Engineer: The target is a (2Fe-2S) ferredoxin domain-containing protein from Acidobacteriota. What is the site like?

Analyst: It is mostly helices and loops, mixing charged and hydrophobic side chains. Structures and outcomes here are all computed, with nothing measured in a lab.

Engineer: The target sequence is MTRPEKLVAHILVCAHKTCLRQGARDVAKELKQCLRENDLKRRVMLTAVDCLDQCGDGPLAVVYPDGVWYGDLEVEDARRIVEEHIIEGRVVRNRVLCMMRKEDVE

The starting 86-residue minibinder is DNHPYYADKNSPEYKAAVAVMEKYYEKVKNGGELSDKERKELIAHLEKGAKAAGAQQFRILAAQLKASPGKAKERLERLHRIVQRQ

Predicted complex (target, then binder):
Amino acid sequence: MTRPEKLVAHILVCAHKTCLRQGARDVAKELKQCLRENDLKRRVMLTAVDCLDQCGDGPLAVVYPDGVWYGDLEVEDARRIVEEHIIEGRVVRNRVLCMMRKEDVE
Amino acid sequence: DNHPYYADKNSPEYKAAVAVMEKYYEKVKNGGELSDKERKELIAHLEKGAKAAGAQQFRILAAQLKASPGKAKERLERLHRIVQRQ
Repeated sequence: MTRPEKLVAHILVCAHKTCLRQGARDVAKELKQCLRENDLKRRVMLTAVDCLDQCGDGPLAVVYPDGVWYGDLEVEDARRIVEEHIIEGRVVRNRVLCMMRKEDVE
Repeated sequence: DNHPYYADKNSPEYKAAVAVMEKYYEKVKNGGELSDKERKELIAHLEKGAKAAGAQQFRILAAQLKASPGKAKERLERLHRIVQRQ
């Protein structure tokens, strides 16, 4: 059973049919595999969600609590999200659609 | 800043965790292995630094060391690189 207070991150992956046609299933599968390989299955929750209202930019993923929205994801980007963003704290900049906590946001 | 992984690097708990991590990094770099006692000591310092200093990367390493004790060298090498970049 997931212990929310133990989570270091929560990744939402869009599973709306538009994102699925763009390859979201393979991205989600790779995210899950990378989390397992890095011993983070019990600390990072991966949830498939319906439409995130950005479907033209899929495959989509959002990482919380950071508030980073990723788009146009490929399977190799899943590994970068886990290894660079989650583990090392470095956002995968070339895939960012937006960040909820930008410098010019109040 | 805008990134949620900011840690208070001036805190004694952060500095203590880095010191222990560097000690054991040197051991594994030179071909040694961590005993269970050494690994548990490292985990305790990482968890303390994560809680007191907000060092999220320490919390992640502690979780990984608990899940796969036999991968301690790989995990230490990665944390060393992370700390050196900061």

It has no reliable pose, so no contacts can be assigned. Does changing the binder's asparagine 2 to glutamate, in the opening loop, gain or lose affinity?

Analyst: Neither, by prediction. The pose stays uncertain, and the edit is left out.

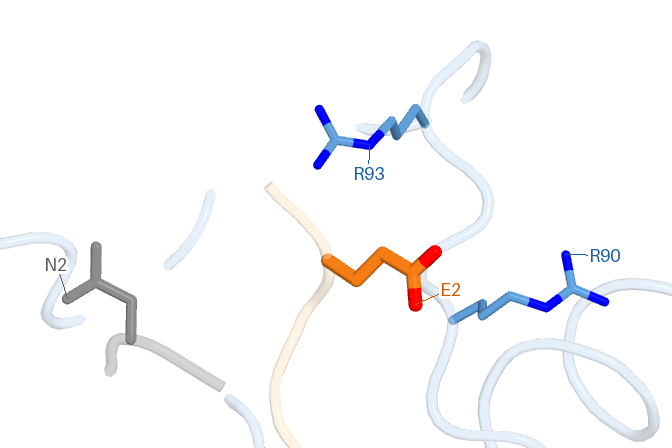
Asparagine 2 to glutamate near target Arg90 and Arg93, with the old side chain gray, the new orange and target residues blue. Here and below, any dashes link polar atoms that lie close in one sampled model; only those that persist from model to model count as bonds in the text.

Engineer: Take tyrosine 5 to arginine in that loop, lysine 27 to arginine in helix 1, and arginine 59 to phenylalanine and isoleucine 60 to phenylalanine in helix 3. Is the complex more or less stable?

Analyst: Less stable, as modelled, with no dependable pose to explain why.

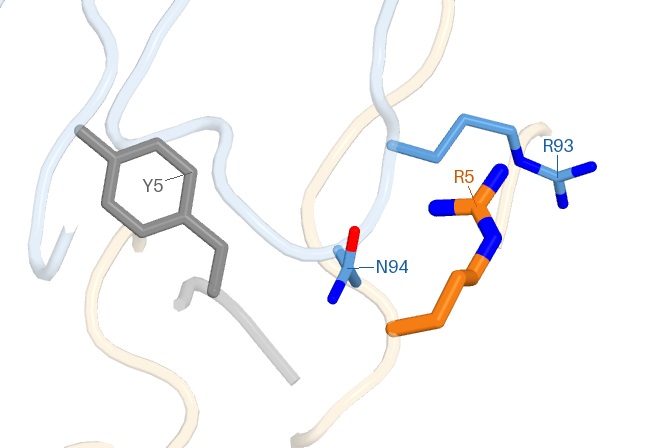
Tyrosine 5 to arginine, with target Arg93 and Asn94.

Engineer: Does arginine 75 to glutamine, in helix 4, make a stronger or weaker candidate?

Analyst: Weaker, the prediction suggests. A positive charge goes, but the contacts remain unknown.

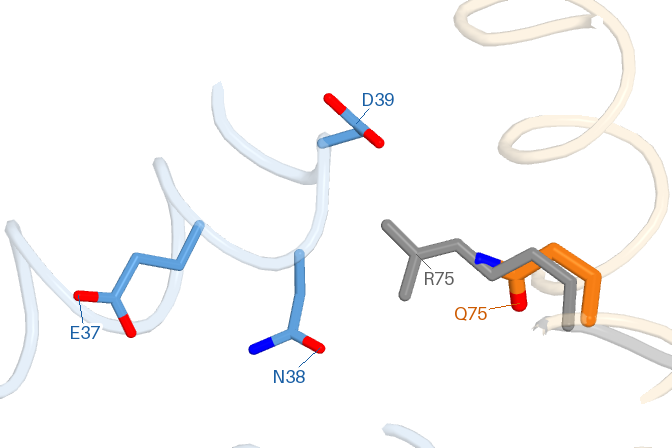
Arginine 75 to glutamine, with target Glu37, Asn38 and Asp39.

Engineer: Does proline 4 to leucine, in the still unplaced opening loop, improve affinity?

Analyst: Yes, predicted affinity improves greatly, making this the best design so far. Leu4 nestles against target Val68, His85, Gly89 and Val91, and its backbone hydrogen-bonds to Gly89's. Leucine offers a longer hydrophobic side chain and the backbone NH that proline lacks; both probably help.

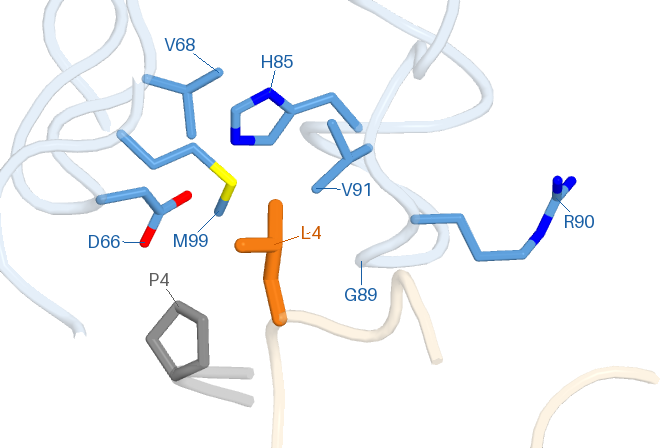
Proline 4 to leucine, with target Val68, His85, Gly89 and Val91.

Engineer: In helix 3, Gln64 hydrogen-bonds to target Asn38's backbone and rests on Asp39 and Leu40. Does glutamine 64 to asparagine compromise recognition?

Analyst: Yes, predicted recognition suffers badly, and the pose becomes uncertain. The shorter amide may not reach that backbone.

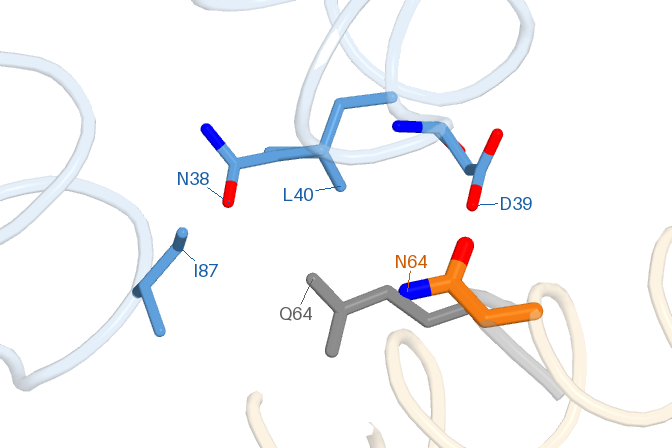
Glutamine 64 to asparagine, with target Asn38, Asp39 and Leu40.

Engineer: Neighboring Ala63 touches target Arg43. Does alanine 63 to isoleucine gain or lose affinity?

Analyst: It gains a great deal of predicted affinity and becomes the best design so far. Ile63 also touches Arg43, perhaps covering its hydrocarbon stem better. The contacts alone don't explain the gain, since others disappear, including binder Lys71's salt bridge to target Asp39.

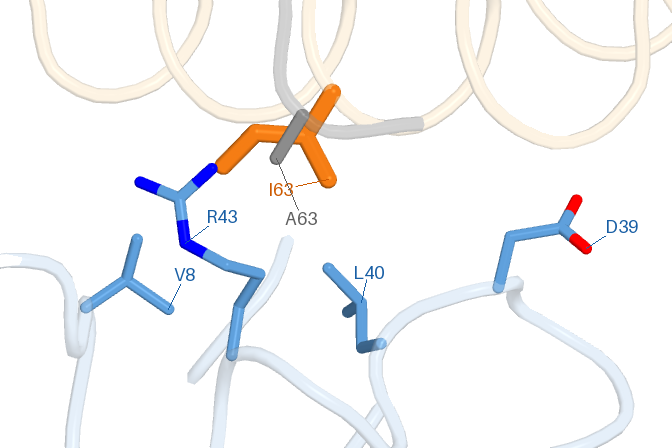
Alanine 63 to isoleucine, with target Val8, Leu40 and Arg43.

Engineer: Binder Arg59 hydrogen-bonds to target Leu7's backbone, touches Val8 and sits near the like-charged Arg43. With arginine 59 to glutamate, is the complex more or less stable?

Analyst: Far less stable, as modelled, although Glu59 keeps Val8 and forms a salt bridge with Arg43. The Leu7 bond goes, and binder Tyr5 shifts from target His85 and Ile86 to Asp66. That rearrangement may outweigh the new charge pair.

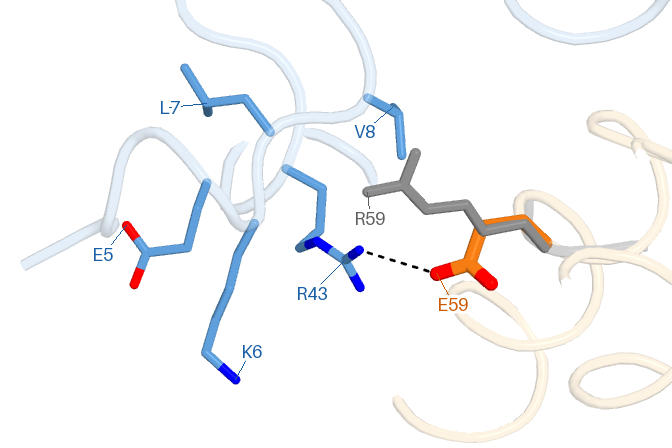
Arginine 59 to glutamate, with target Leu7, Val8 and Arg43.

Engineer: Consider asparagine 2 to glutamate, glutamate 38 to aspartate in helix 2, and glutamine 56 to lysine and leucine 61 to alanine in helix 3. Asn2 pairs backbones with target Val91 and touches Arg93, Gln56 grazes Val8, and the other two make no lasting contact. Stronger or weaker candidate?

Analyst: Stronger, by prediction, so all four enter the best design so far. Glu2 keeps the backbone pairing and lies against target Val91 and Met99. Lys56 leans on Val8 and hydrogen-bonds to its backbone, while binder Asp38 and Ala61 stay uninvolved. The closer contacts plausibly help, but no single edit can be credited.

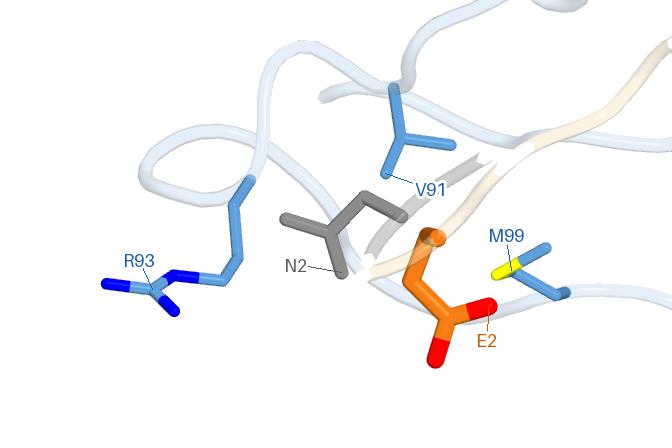
Asparagine 2 to glutamate, with target Val91, Arg93 and Met99.

Engineer: In helix 4, Ile82 sits against target Ile87 and Glu88. Does isoleucine 82 to asparagine improve affinity?

Analyst: No, predicted affinity drops. Asn82 touches only Glu88, and binder Gln57 stops packing there. A polar amide probably makes a poor partner for hydrophobic Ile87.

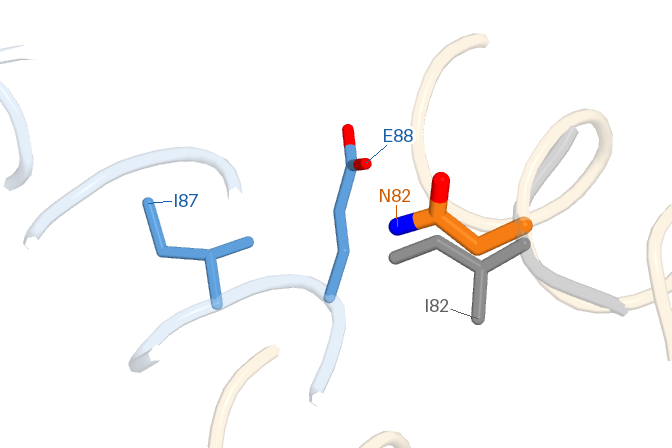
Isoleucine 82 to asparagine, with target Ile87 and Glu88.

Engineer: Leu4 now contacts target Asp66, Val68, His85, Gly89 and Val91. Does leucine 4 to phenylalanine compromise recognition?

Analyst: Yes, in the prediction. Phe4 keeps its backbone bond but trades packing on Gly89 for Met99, and binder Gln57 lets go of target Glu88. The ring may be too bulky to seat as leucine does.

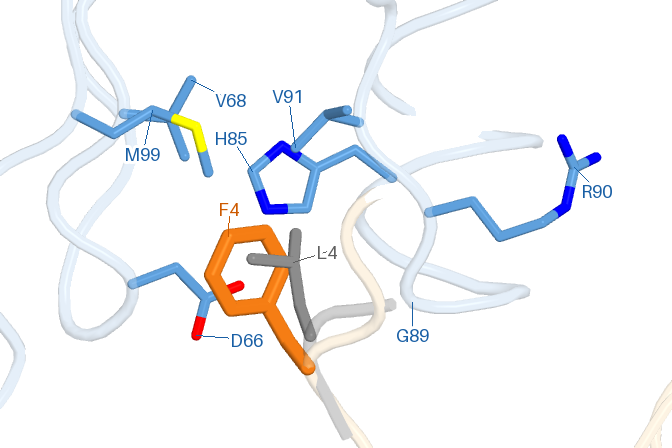
Leucine 4 to phenylalanine, with target Val68, His85, Gly89, Val91 and Met99.

Engineer: Binder Arg75 hydrogen-bonds to target Glu37's backbone, touches Asn38 and forms a salt bridge with Asp39. Does arginine 75 to glutamate gain or lose affinity?

Analyst: It loses predicted affinity heavily, with no reliable pose left. This acidic patch likely wants a positive hydrogen-bond donor, which also fits glutamine's earlier setback.

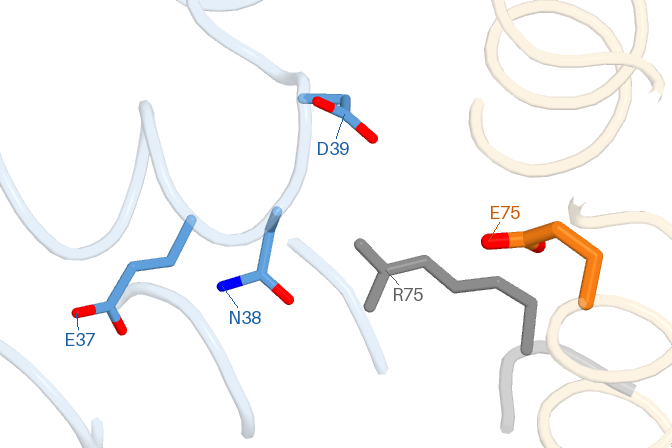
Arginine 75 to glutamate, with target Glu37, Asn38 and Asp39.

Engineer: Ser68, in a binder loop, hydrogen-bonds to target Asp39. With serine 68 to aspartate, is the complex more or less stable?

Analyst: About equally stable, as computed, so serine stays. The bond gives way to neighboring negative charges, which suggests this position matters little.

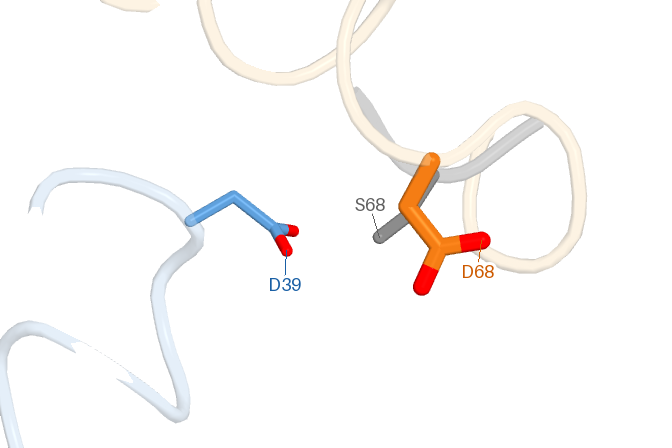
Serine 68 to aspartate, with target Asp39.

Engineer: Take lysine 56 to arginine, alanine 67 to phenylalanine in helix 3, lysine 71 to phenylalanine in the following loop, and arginine 78 to threonine in helix 4. The old residues engage target Val8, Asp39, Glu37's backbone and Glu88, respectively. Stronger or weaker candidate?

Analyst: Much weaker, by prediction, and its placement is uncertain. Removing positive charges and adding rings beside acidic residues could both hurt, but the effects can't be separated.

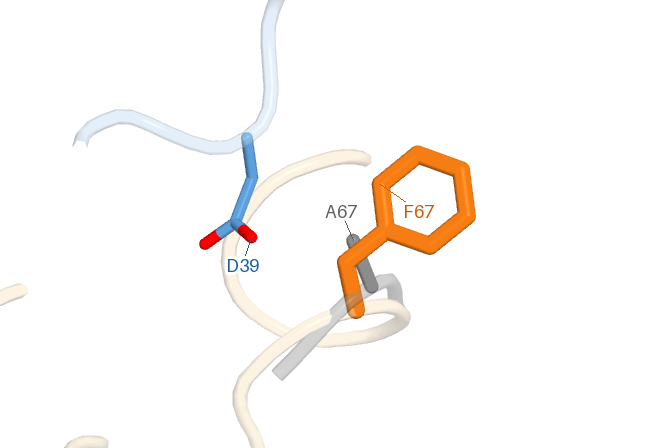
Alanine 67 to phenylalanine, with target Asp39.

Engineer: Consider glutamate 2 to asparagine, tyrosine 5 to arginine, lysine 56 to arginine and glutamine 57 to tyrosine. Glu2 holds target Val91 and Met99, Tyr5 bonds to the His85 and Ile86 backbones, Lys56 to Val8's, and Gln57 to Glu88's. Does affinity improve?

Analyst: No, predicted affinity falls sharply. Asn2 still bonds to target Val91, but Arg5 moves to Glu106, Arg56 pairs with Asp66, and Tyr57 only brushes Ile87. Binder Leu4 also loses target Val68. The lost backbone bonds may matter, though no one edit can be blamed.

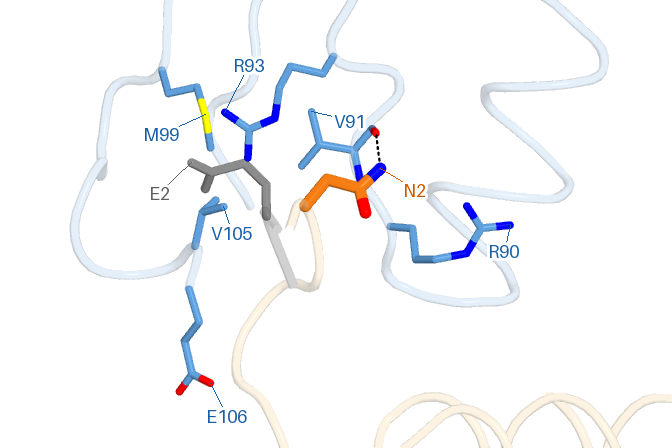
Glutamate 2 to asparagine, with target Val91, Arg93 and Met99.

Engineer: Take histidine 3 to valine, leucine 4 to isoleucine, lysine 71 to isoleucine and isoleucine 82 to leucine. His3 rests on target Arg90, Leu4 on the Val68 patch and Ile82 on Ile87, while Lys71 bonds to Glu37's backbone. Is recognition compromised?

Analyst: Yes, severely in the prediction, and no trustworthy pose remains. Even similar hydrophobic side chains differ in shape, and isoleucine cannot supply lysine's hydrogen bond, but the cause is unresolved.

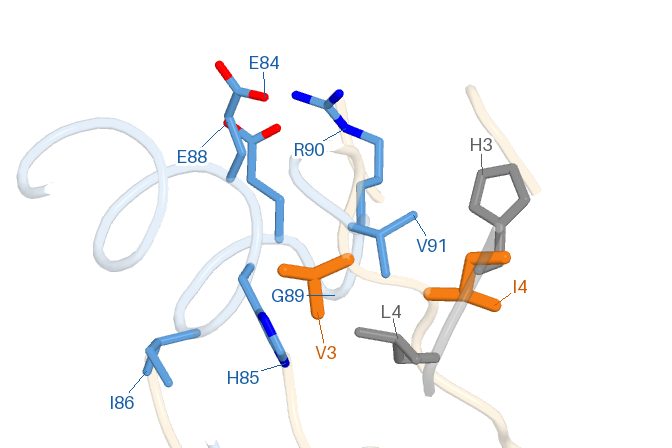
Leucine 4 to isoleucine and histidine 3 to valine, with target His85, Gly89, Arg90 and Val91.

Engineer: Arg59 now bonds to target Lys6's backbone, still touching Val8 near Arg43. Does arginine 59 to glutamine gain or lose affinity?

Analyst: Neither, by prediction, so arginine stays. Gln59 keeps only Val8, while binder Ile60 loses Val8 and binder Arg85 loses its salt bridge to target Glu88. Arginine's charge and backbone bond thus seem dispensable, so glutamate's trouble may have been its negative charge.

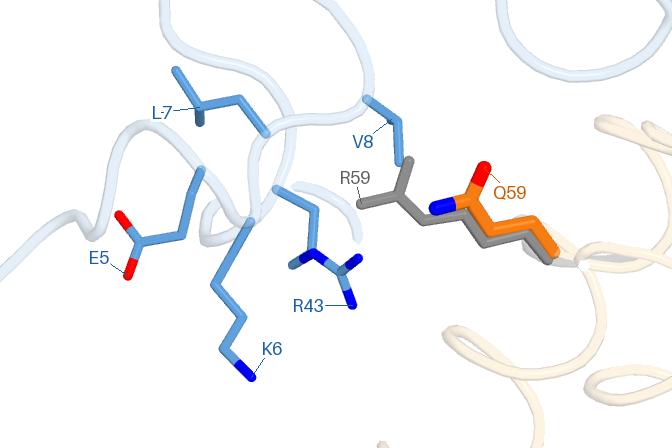
Arginine 59 to glutamine, with target Lys6, Val8 and Arg43.

Engineer: Which design is best overall?

Analyst: The one carrying Glu2, Leu4, Asp38, Lys56, Ala61 and Ile63, with a confidently modelled interface and far better predicted binding than the start: DEHLYYADKNSPEYKAAVAVMEKYYEKVKNGGELSDKDRKELIAHLEKGAKAAGAKQFRIAAIQLKASPGKAKERLERLHRIVQRQ

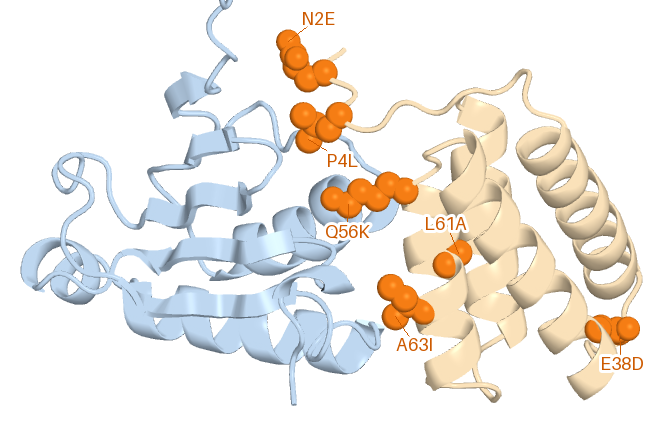
The final complex, with the target pale blue, the binder pale orange and changed side chains as orange spheres.

Engineer: What does this target want from a binder?

Analyst: The predictions favor leucine at binder position 4 against target Val68, His85 and Val91, with isoleucines at 63 against Arg43 and at 82 against Ile87. They favor glutamine's reach at 64 and arginine at 75, facing the target's Glu37 to Asp39 stretch. Binder Glu2, Tyr5, Lys56 and Gln57 add hydrogen bonds to the target's backbone, though their individual worth is unproven. Position 68 tolerates aspartate, and 59 tolerates glutamine. The predictions disfavor proline or phenylalanine at 4, asparagine at 64 or 82, and glutamate at 59 or 75, even where it offers a new salt bridge, as at 59.